Designing a nanobody against CyaY

A tryptophan on a β-strand is the landmark of this site on CyaY, an iron donor protein from an Alphaproteobacteria bacterium. Near it lie isoleucines, polar strand residues and a helical stretch carrying an arginine and a proline.

Target sequence: MEDQAFEAIAANLLEAWAELIEDTVDVDVDCDGSVLSVELDDGRIFILNRHRPLKQLWLSSPISGASHYAWDEATQSWLGTREQGRLDTLFSDDLSTAIGEKITLTQPA

Starting nanobody: QVQLVESGGGLVQAGGSLRLSCAASGFTVYSYMMYWYRQAPGKEREWVAAIFPYTDETEYADSVKGRFTISRDNAKNTVYLQMNSLKPEDTAVYYCYVGMRDDYWGQGTQVTVSA

Predicted complex (target, then binder):
Amino acid sequence: MEDQAFEAIAANLLEAWAELIEDTVDVDVDCDGSVLSVELDDGRIFILNRHRPLKQLWLSSPISGASHYAWDEATQSWLGTREQGRLDTLFSDDLSTAIGEKITLTQPA
Amino acid sequence: QVQLVESGGGLVQAGGSLRLSCAASGFTVYSYMMYWYRQAPGKEREWVAAIFPYTDETEYADSVKGRFTISRDNAKNTVYLQMNSLKPEDTAVYYCYVGMRDDYWGQGTQVTVSA
């Protein structure tokens, strides 16, 4: 994956998910283009961070811990580099568990 | 105006310990993912350790897991790498890194582990 393509796909995802979460649930969302943070009322924090040197997204989840994802061209999805499955699935499941209502994070077009 | 300055490198015998420091200015280390990388002669730069913003969650490359510990002191705006049980293959220039809109690397600090 080229650096420019990674930057575009990653930035689009972080911004889209920041907006989606902020519009869907009453939690504290912040995004600066490289770090998406979601702070829950109980103080737990989700972090999705852009890791440019390896062209990955790194998630810190208070439910499942840390995981790393790379863009997969064949599936057009962010796949775990240590066989964790899809980012959208794991983040959606963990966020839903933490908040107590179903949240589905869809990848932007 | 973002700056990262590494220090604490040196020559150490195998089995020894060193603590590296990365003093940051121009941003708050609490709010960004902070990383240590290293580059041995003739090799590509490789990731060593990372600490997440806000939560203190840490991650390590398999080659250093259990021997190295990344930490930060938010009051001093400084990130550390505690390196224990050092091996000759840990010999490298160690770099602090933060990714914002741009990539910022420190100038590096040399660690040399003698047999």
């Amino acid at each position: 994956m080229e650096d420019q393509a990674f930057e575009a796909i990653a930035a689009n995802l972080l911004e889209a998910w920041a907006e989606l979460i902020e519009d869907t649930v009453d939690v504290d969302v912040d995004c600066d283009g490289s770090v998406l943070s979601v702070e829950l009322d109980d103080g737990r924090i989700f972090i999705l961070n852009r890791h440019r040197p390896l062209k990955q997204l790194w998630l810190s989840s208070p439910i499942s811990g840390a995981s790393h994802y790379a863009w997969d061209e064949a599936t057009q999805s962010w796949l775990g580099t240590r066989e964790q499955g899809r980012l959208d699935t794991l983040f959606s499941d963990d966020l839903s568990t933490a908040i107590g209502e179903k949240i589905t994070l869809t990848q932007p077009a | 105006q973002v700056q990262l300055v590494e220090s604490g490198g040196g020559l150490v015998q195998a089995g020894g310990s060193l603590r590296l420091s990365c003093a940051a200015s121009g941003f708050t280390v609490y709010s960004y993912m902070m990383y240590w990388y290293r580059q041995a002669p003739g090799k590509e730069r490789e990731w060593v350790a990372a600490i997440f913003p806000y939560t203190d969650e840490t991650e390590y490359a398999d080659s250093v897991k259990g021997r190295f510990t990344i930490s930060r002191d938010n009051a001093k705006n400084t990130v550390y790498l505690q390196m224990n049980s050092l091996k000759p293959e840990d010999t490298a220039v160690y770099y602090c890194y933060v990714g914002m809109r741009d990539d910022y690397w420190g100038q590096g600090t040399q660690v040399t582990v003698s047999a």

All structures here are computed, and each effect comes from a model's assessment of the interface rather than from measurement. Numbering is sequential along each chain, not by an antibody scheme. Each mutant is made from the running best, initially the starting nanobody, and compared with it. Edits are carried forward only where stated.

What does Arg101Ala do in CDR3? Predicted affinity is essentially unchanged. The hydrogen bond from this position to target Arg52 uses the binder's backbone, so alanine makes it too.

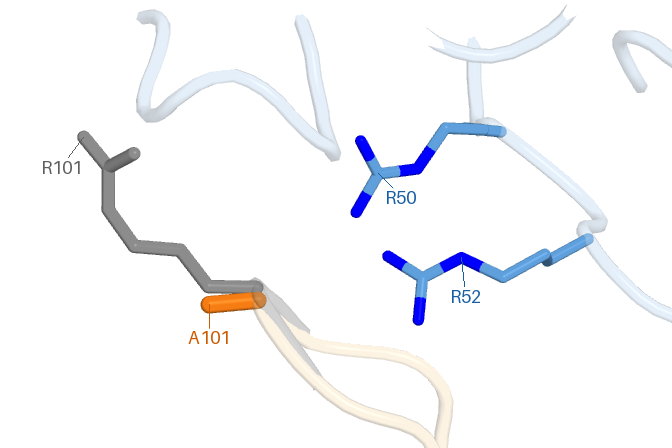
Arg101Ala beside target Arg50 and Arg52, with the old side chain gray, the new one orange and target residues blue. These views use one predicted model apiece and draw its polar contacts as dashes; the discussion ignores those that don't recur across predictions.

How does Phe52Trp/Arg101Ser fare? It is expected to bind about as well. In CDR2, tryptophan keeps the phenylalanine's contacts with target Ile47, Trp58, Leu59 and Ser60, but not Ala66. Ser101 only grazes target Arg50 and Arg52, giving up the backbone bond.

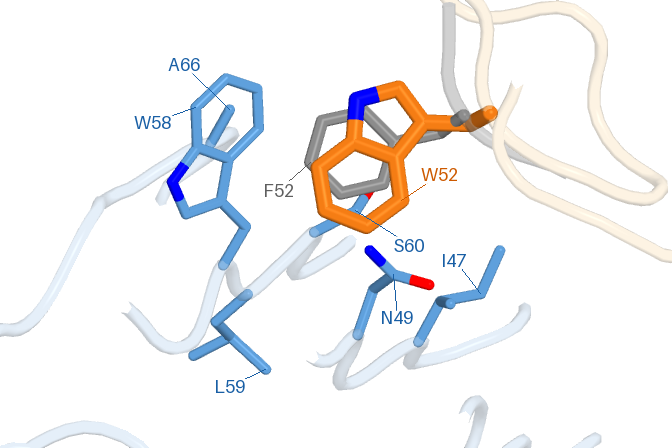
Phe52Trp with target Ile47, Trp58, Leu59, Ser60 and Ala66.

What follows from Phe52Ile/Tyr97Leu? This mutant is expected to be a weaker binder. Ile52 reaches only target Trp58, and Leu97 in CDR3 loses the tyrosine's contact with target Pro53. Both replace a broad ring with a smaller branched group, and either could be responsible.

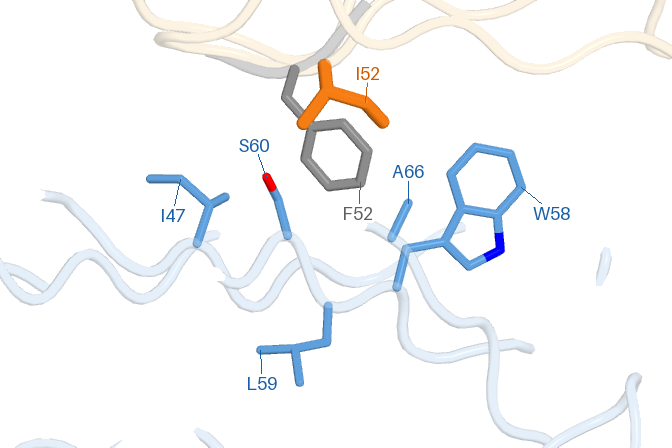
Phe52Ile with target Ile47, Trp58, Leu59, Ser60 and Ala66.

What about Phe52Tyr/Tyr54Arg? Predicted affinity is higher, and this becomes the running best. Tyr52 covers the same surface as phenylalanine. Binder Tyr54 lay against target Ser37, Ile45 and Ile47; arginine still touches Ile45, hydrogen-bonds to Ser37 and forms a salt bridge with target Glu39. That charge pairing is a plausible cause, although this mutant cannot separate the edits.

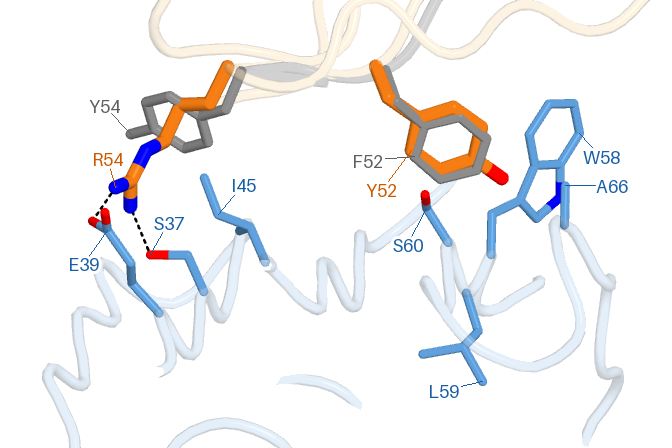
Phe52Tyr/Tyr54Arg with target Ser37, Glu39, Ile45 and Trp58.

How does Met33Val/Glu57Leu compare? Predicted affinity holds about level. Val33 in CDR1 keeps contact with target Asn49 but falls short of Trp58. Leu57 in CDR2 rests against target Ser60, replacing the glutamate's hydrogen bonds to that serine and the Ala66 backbone. The lost contacts may matter little, or the edits may offset each other.

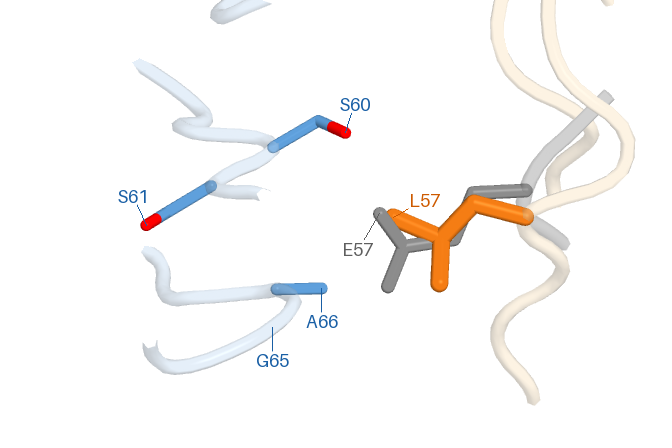
Glu57Leu with target Ser60, Ser61, Gly65 and Ala66.

What happens with Tyr52Trp/Thr55Asp? Predicted affinity is much lower. Trp52 touches the same target residues as tyrosine, while Asp55 in CDR2 loses the threonine's contact with target Ile45. Tryptophan was tolerated in an earlier setting, so suspicion falls on the new charge near a hydrophobic patch, though neither edit is isolated.

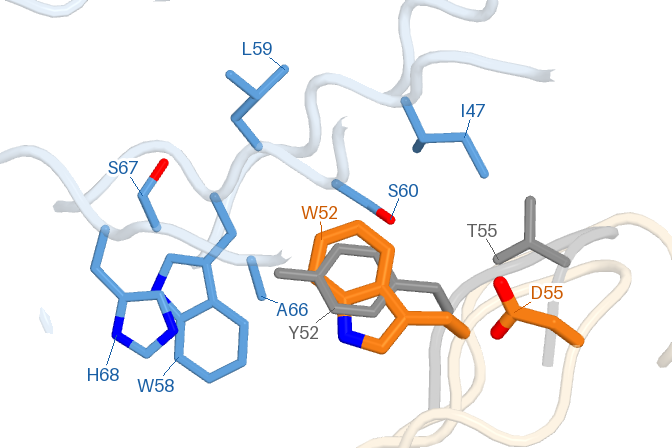
Tyr52Trp/Thr55Asp with target Ile47, Trp58, Leu59 and Ser60.

What is the effect of Pro53Gln in CDR2? The mutant is expected to be a stronger binder and becomes the running best. Glutamine preserves the proline's contact with target Ile47, and its amide adds a hydrogen bond to target Asn49, which binder Tyr35 stops bonding. Binder Tyr52 leaves Ile47 and bonds to the target's Leu59 backbone. A neutral polar tip seems to suit this mixed surface.

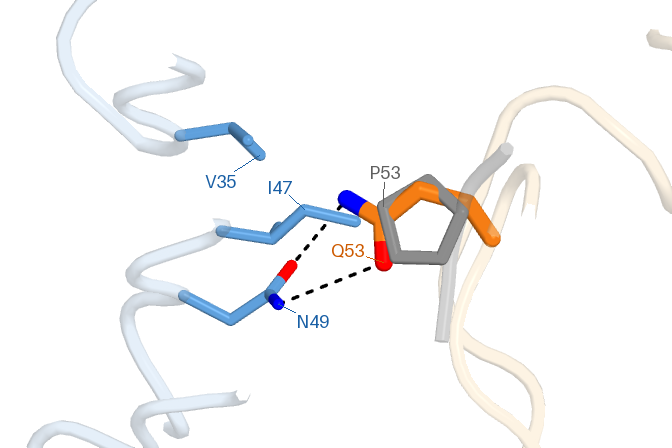
Pro53Gln with target Val35, Ile47 and Asn49.

What does Tyr52Gly do? A much weaker binder is expected. The tyrosine lay across target Leu59, Ser60 and Ala66, whereas glycine merely brushes Trp58. The nanobody shifts, and its framework Tyr37 loses hold of target His51, suggesting that the ring helps seat the whole binder.

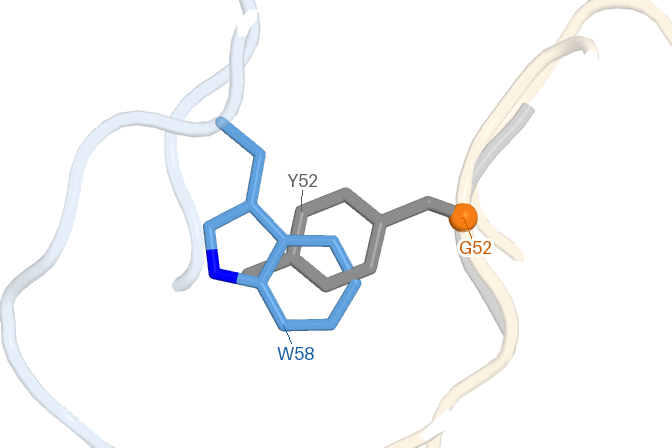
Tyr52Gly near target Trp58, with the old binder overlaid on the mutant's pose.

And Tyr52Ser/Arg101Thr? Predicted affinity is far lower. The model cannot place this mutant reliably, so its contacts are unknown. The glycine result points toward loss of the ring, but a contribution from Thr101 cannot be excluded.

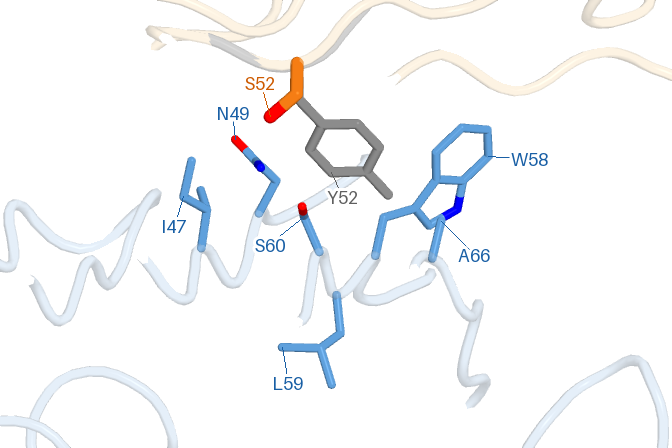
Tyr52Ser overlaid on the earlier design's pose, with target Trp58, Leu59, Ser60 and Ala66.

How does Tyr52Phe fare? Predicted affinity is higher, making this the running best. Without the hydroxyl, the bond to the target's Leu59 backbone disappears, but the ring keeps Leu59, Ser60 and Ala66 and now meets Trp58. Binder Ala50 and Glu59 also come against that tryptophan. Closer nonpolar packing apparently outweighs the lost bond.

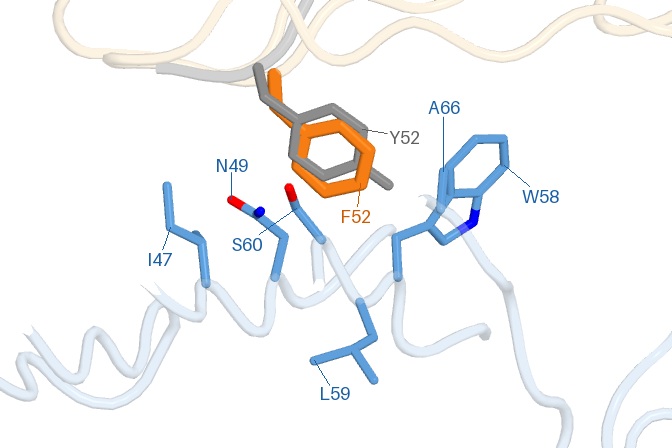
Tyr52Phe with target Trp58, Leu59, Ser60 and Ala66.

What comes of Glu59Tyr/Asp102Trp? The mutant is expected to be a far weaker binder. Tyr59 in CDR2 spreads onto target Ser67 and His68, but trades the salt bridge with target Arg82 for a hydrogen bond. In CDR3, Asp102 only skimmed target Arg52, and tryptophan finds no lasting partner. Binder Met100 and Arg101 lose their backbone bonds to Arg52. Either edit could explain the drop, since each removes an acid near a target arginine.

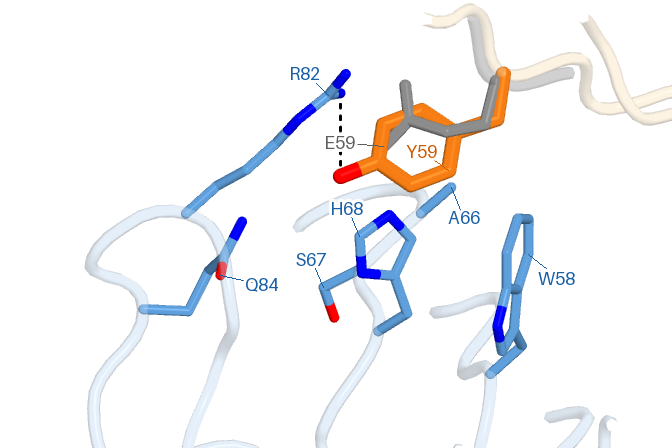
Glu59Tyr with target Trp58, Ala66, Ser67, His68 and Arg82.

What does Tyr97Val change? Predicted affinity is much lower. The tyrosine leaned on target His51 and Pro53, and valine holds neither. Target Arg52 also loses its salt bridge with binder Asp103 and its bond to the Met100 backbone. The ring probably helps position CDR3, which would also fit the earlier leucine mutant.

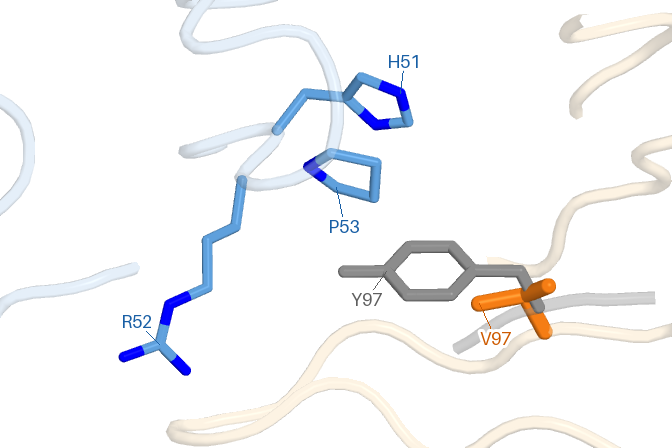
Tyr97Val with target His51, Arg52 and Pro53.

How does Arg101Leu compare? It is expected to be a weaker binder. Leucine keeps the backbone bond to target Arg52, but neighboring Met100 loses its own. Since alanine was tolerated earlier, the cause may be leucine disturbing the loop rather than the missing charge.

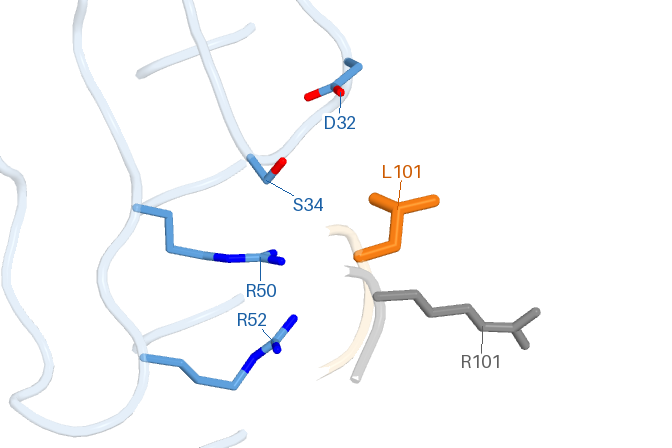
Arg101Leu with target Asp32, Ser34, Arg50 and Arg52.

What happens with Arg54His? Predicted affinity is lower. Histidine, shorter and mostly uncharged, settles against target Ile47, as the original tyrosine did, and the salt bridge to target Glu39 is gone. This single edit supports the idea that the arginine's reach and charge are useful.

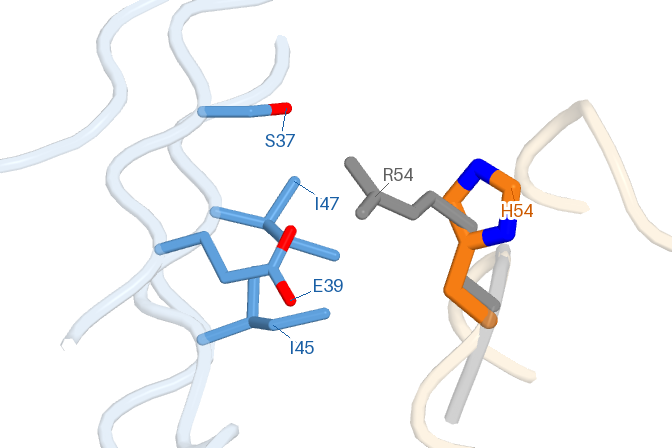
Arg54His with target Ser37, Glu39, Ile45 and Ile47.

What about Gln53Asp? A much weaker binder is expected. Like glutamine, aspartate touches target Ile47 and hydrogen-bonds to Asn49, so the contacts do not explain the result. One possibility is the cost of partly burying a charge where proline and glutamine were both neutral.

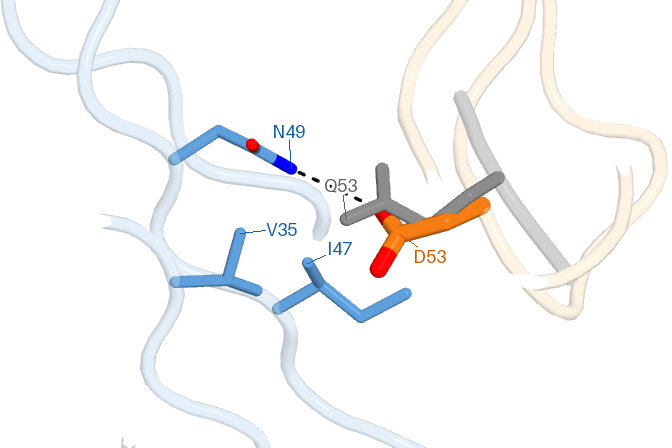
Gln53Asp with target Val35, Ile47 and Asn49.

What is the effect of Asp103Glu in CDR3? Predicted affinity is far lower. Glutamate retains the contact and salt bridge with target Arg52, but binder Met100 and Arg101 lose their backbone bonds to it. The extra methylene may hold the arginine and the loop at an awkward spacing.

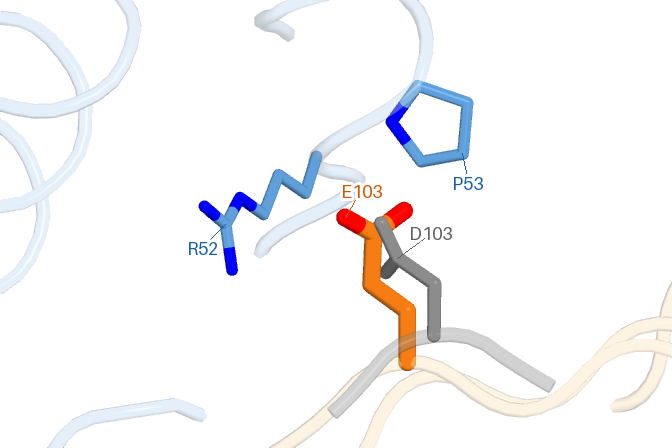
Asp103Glu with target Arg52 and Pro53.

What does Ala50Ile do in CDR2? The mutant is expected to be a much weaker binder. Isoleucine touches target Trp58 as alanine did, but binder Tyr35 loses that tryptophan and binder Glu59 loses target Ala66. The larger side chain probably crowds its neighbors.

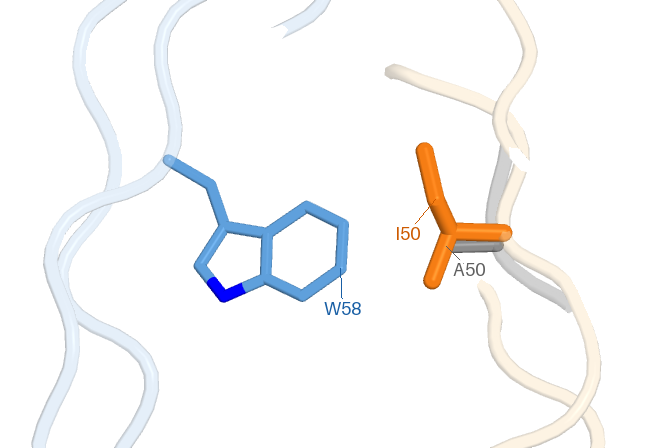
Ala50Ile with target Trp58.

The best design overall is the one reached with Tyr52Phe. That edit restored the original phenylalanine, so it differs from the start only by Pro53Gln/Tyr54Arg. Its predicted affinity is far higher than the starting nanobody's, and its interface is modelled with confidence.

Final nanobody: QVQLVESGGGLVQAGGSLRLSCAASGFTVYSYMMYWYRQAPGKEREWVAAIFQRTDETEYADSVKGRFTISRDNAKNTVYLQMNSLKPEDTAVYYCYVGMRDDYWGQGTQVTVSA

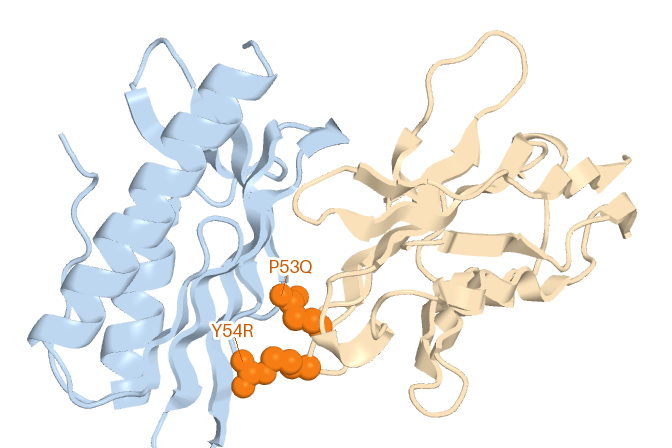
The final complex, with the target pale blue, the binder pale orange and the side chains that differ from the start as orange spheres.

Around target Trp58, the predictions favor a close-fitting cluster: an aromatic ring at binder position 52, preferably phenylalanine, and a small alanine at 50, alongside Met33, Tyr35 and Trp47. On the neighboring strands, they favor neutral glutamine at 53 for target Ile47 and Asn49, and a long, positive arginine at 54 for target Glu39. Against the helical stretch, they favor binder Tyr97 over target His51 and Pro53, with the short acid Asp103 and the backbone of binder residues 100 and 101 holding target Arg52. Binder Glu59, paired with target Arg82, looks worth keeping, though it was never changed alone.

The predictions argue against removing the ring at binder 52 or 97, adding bulk at 50, placing leucine at 101, lengthening the acid at 103, and putting aspartate at 53 or possibly 55, near the target's isoleucines.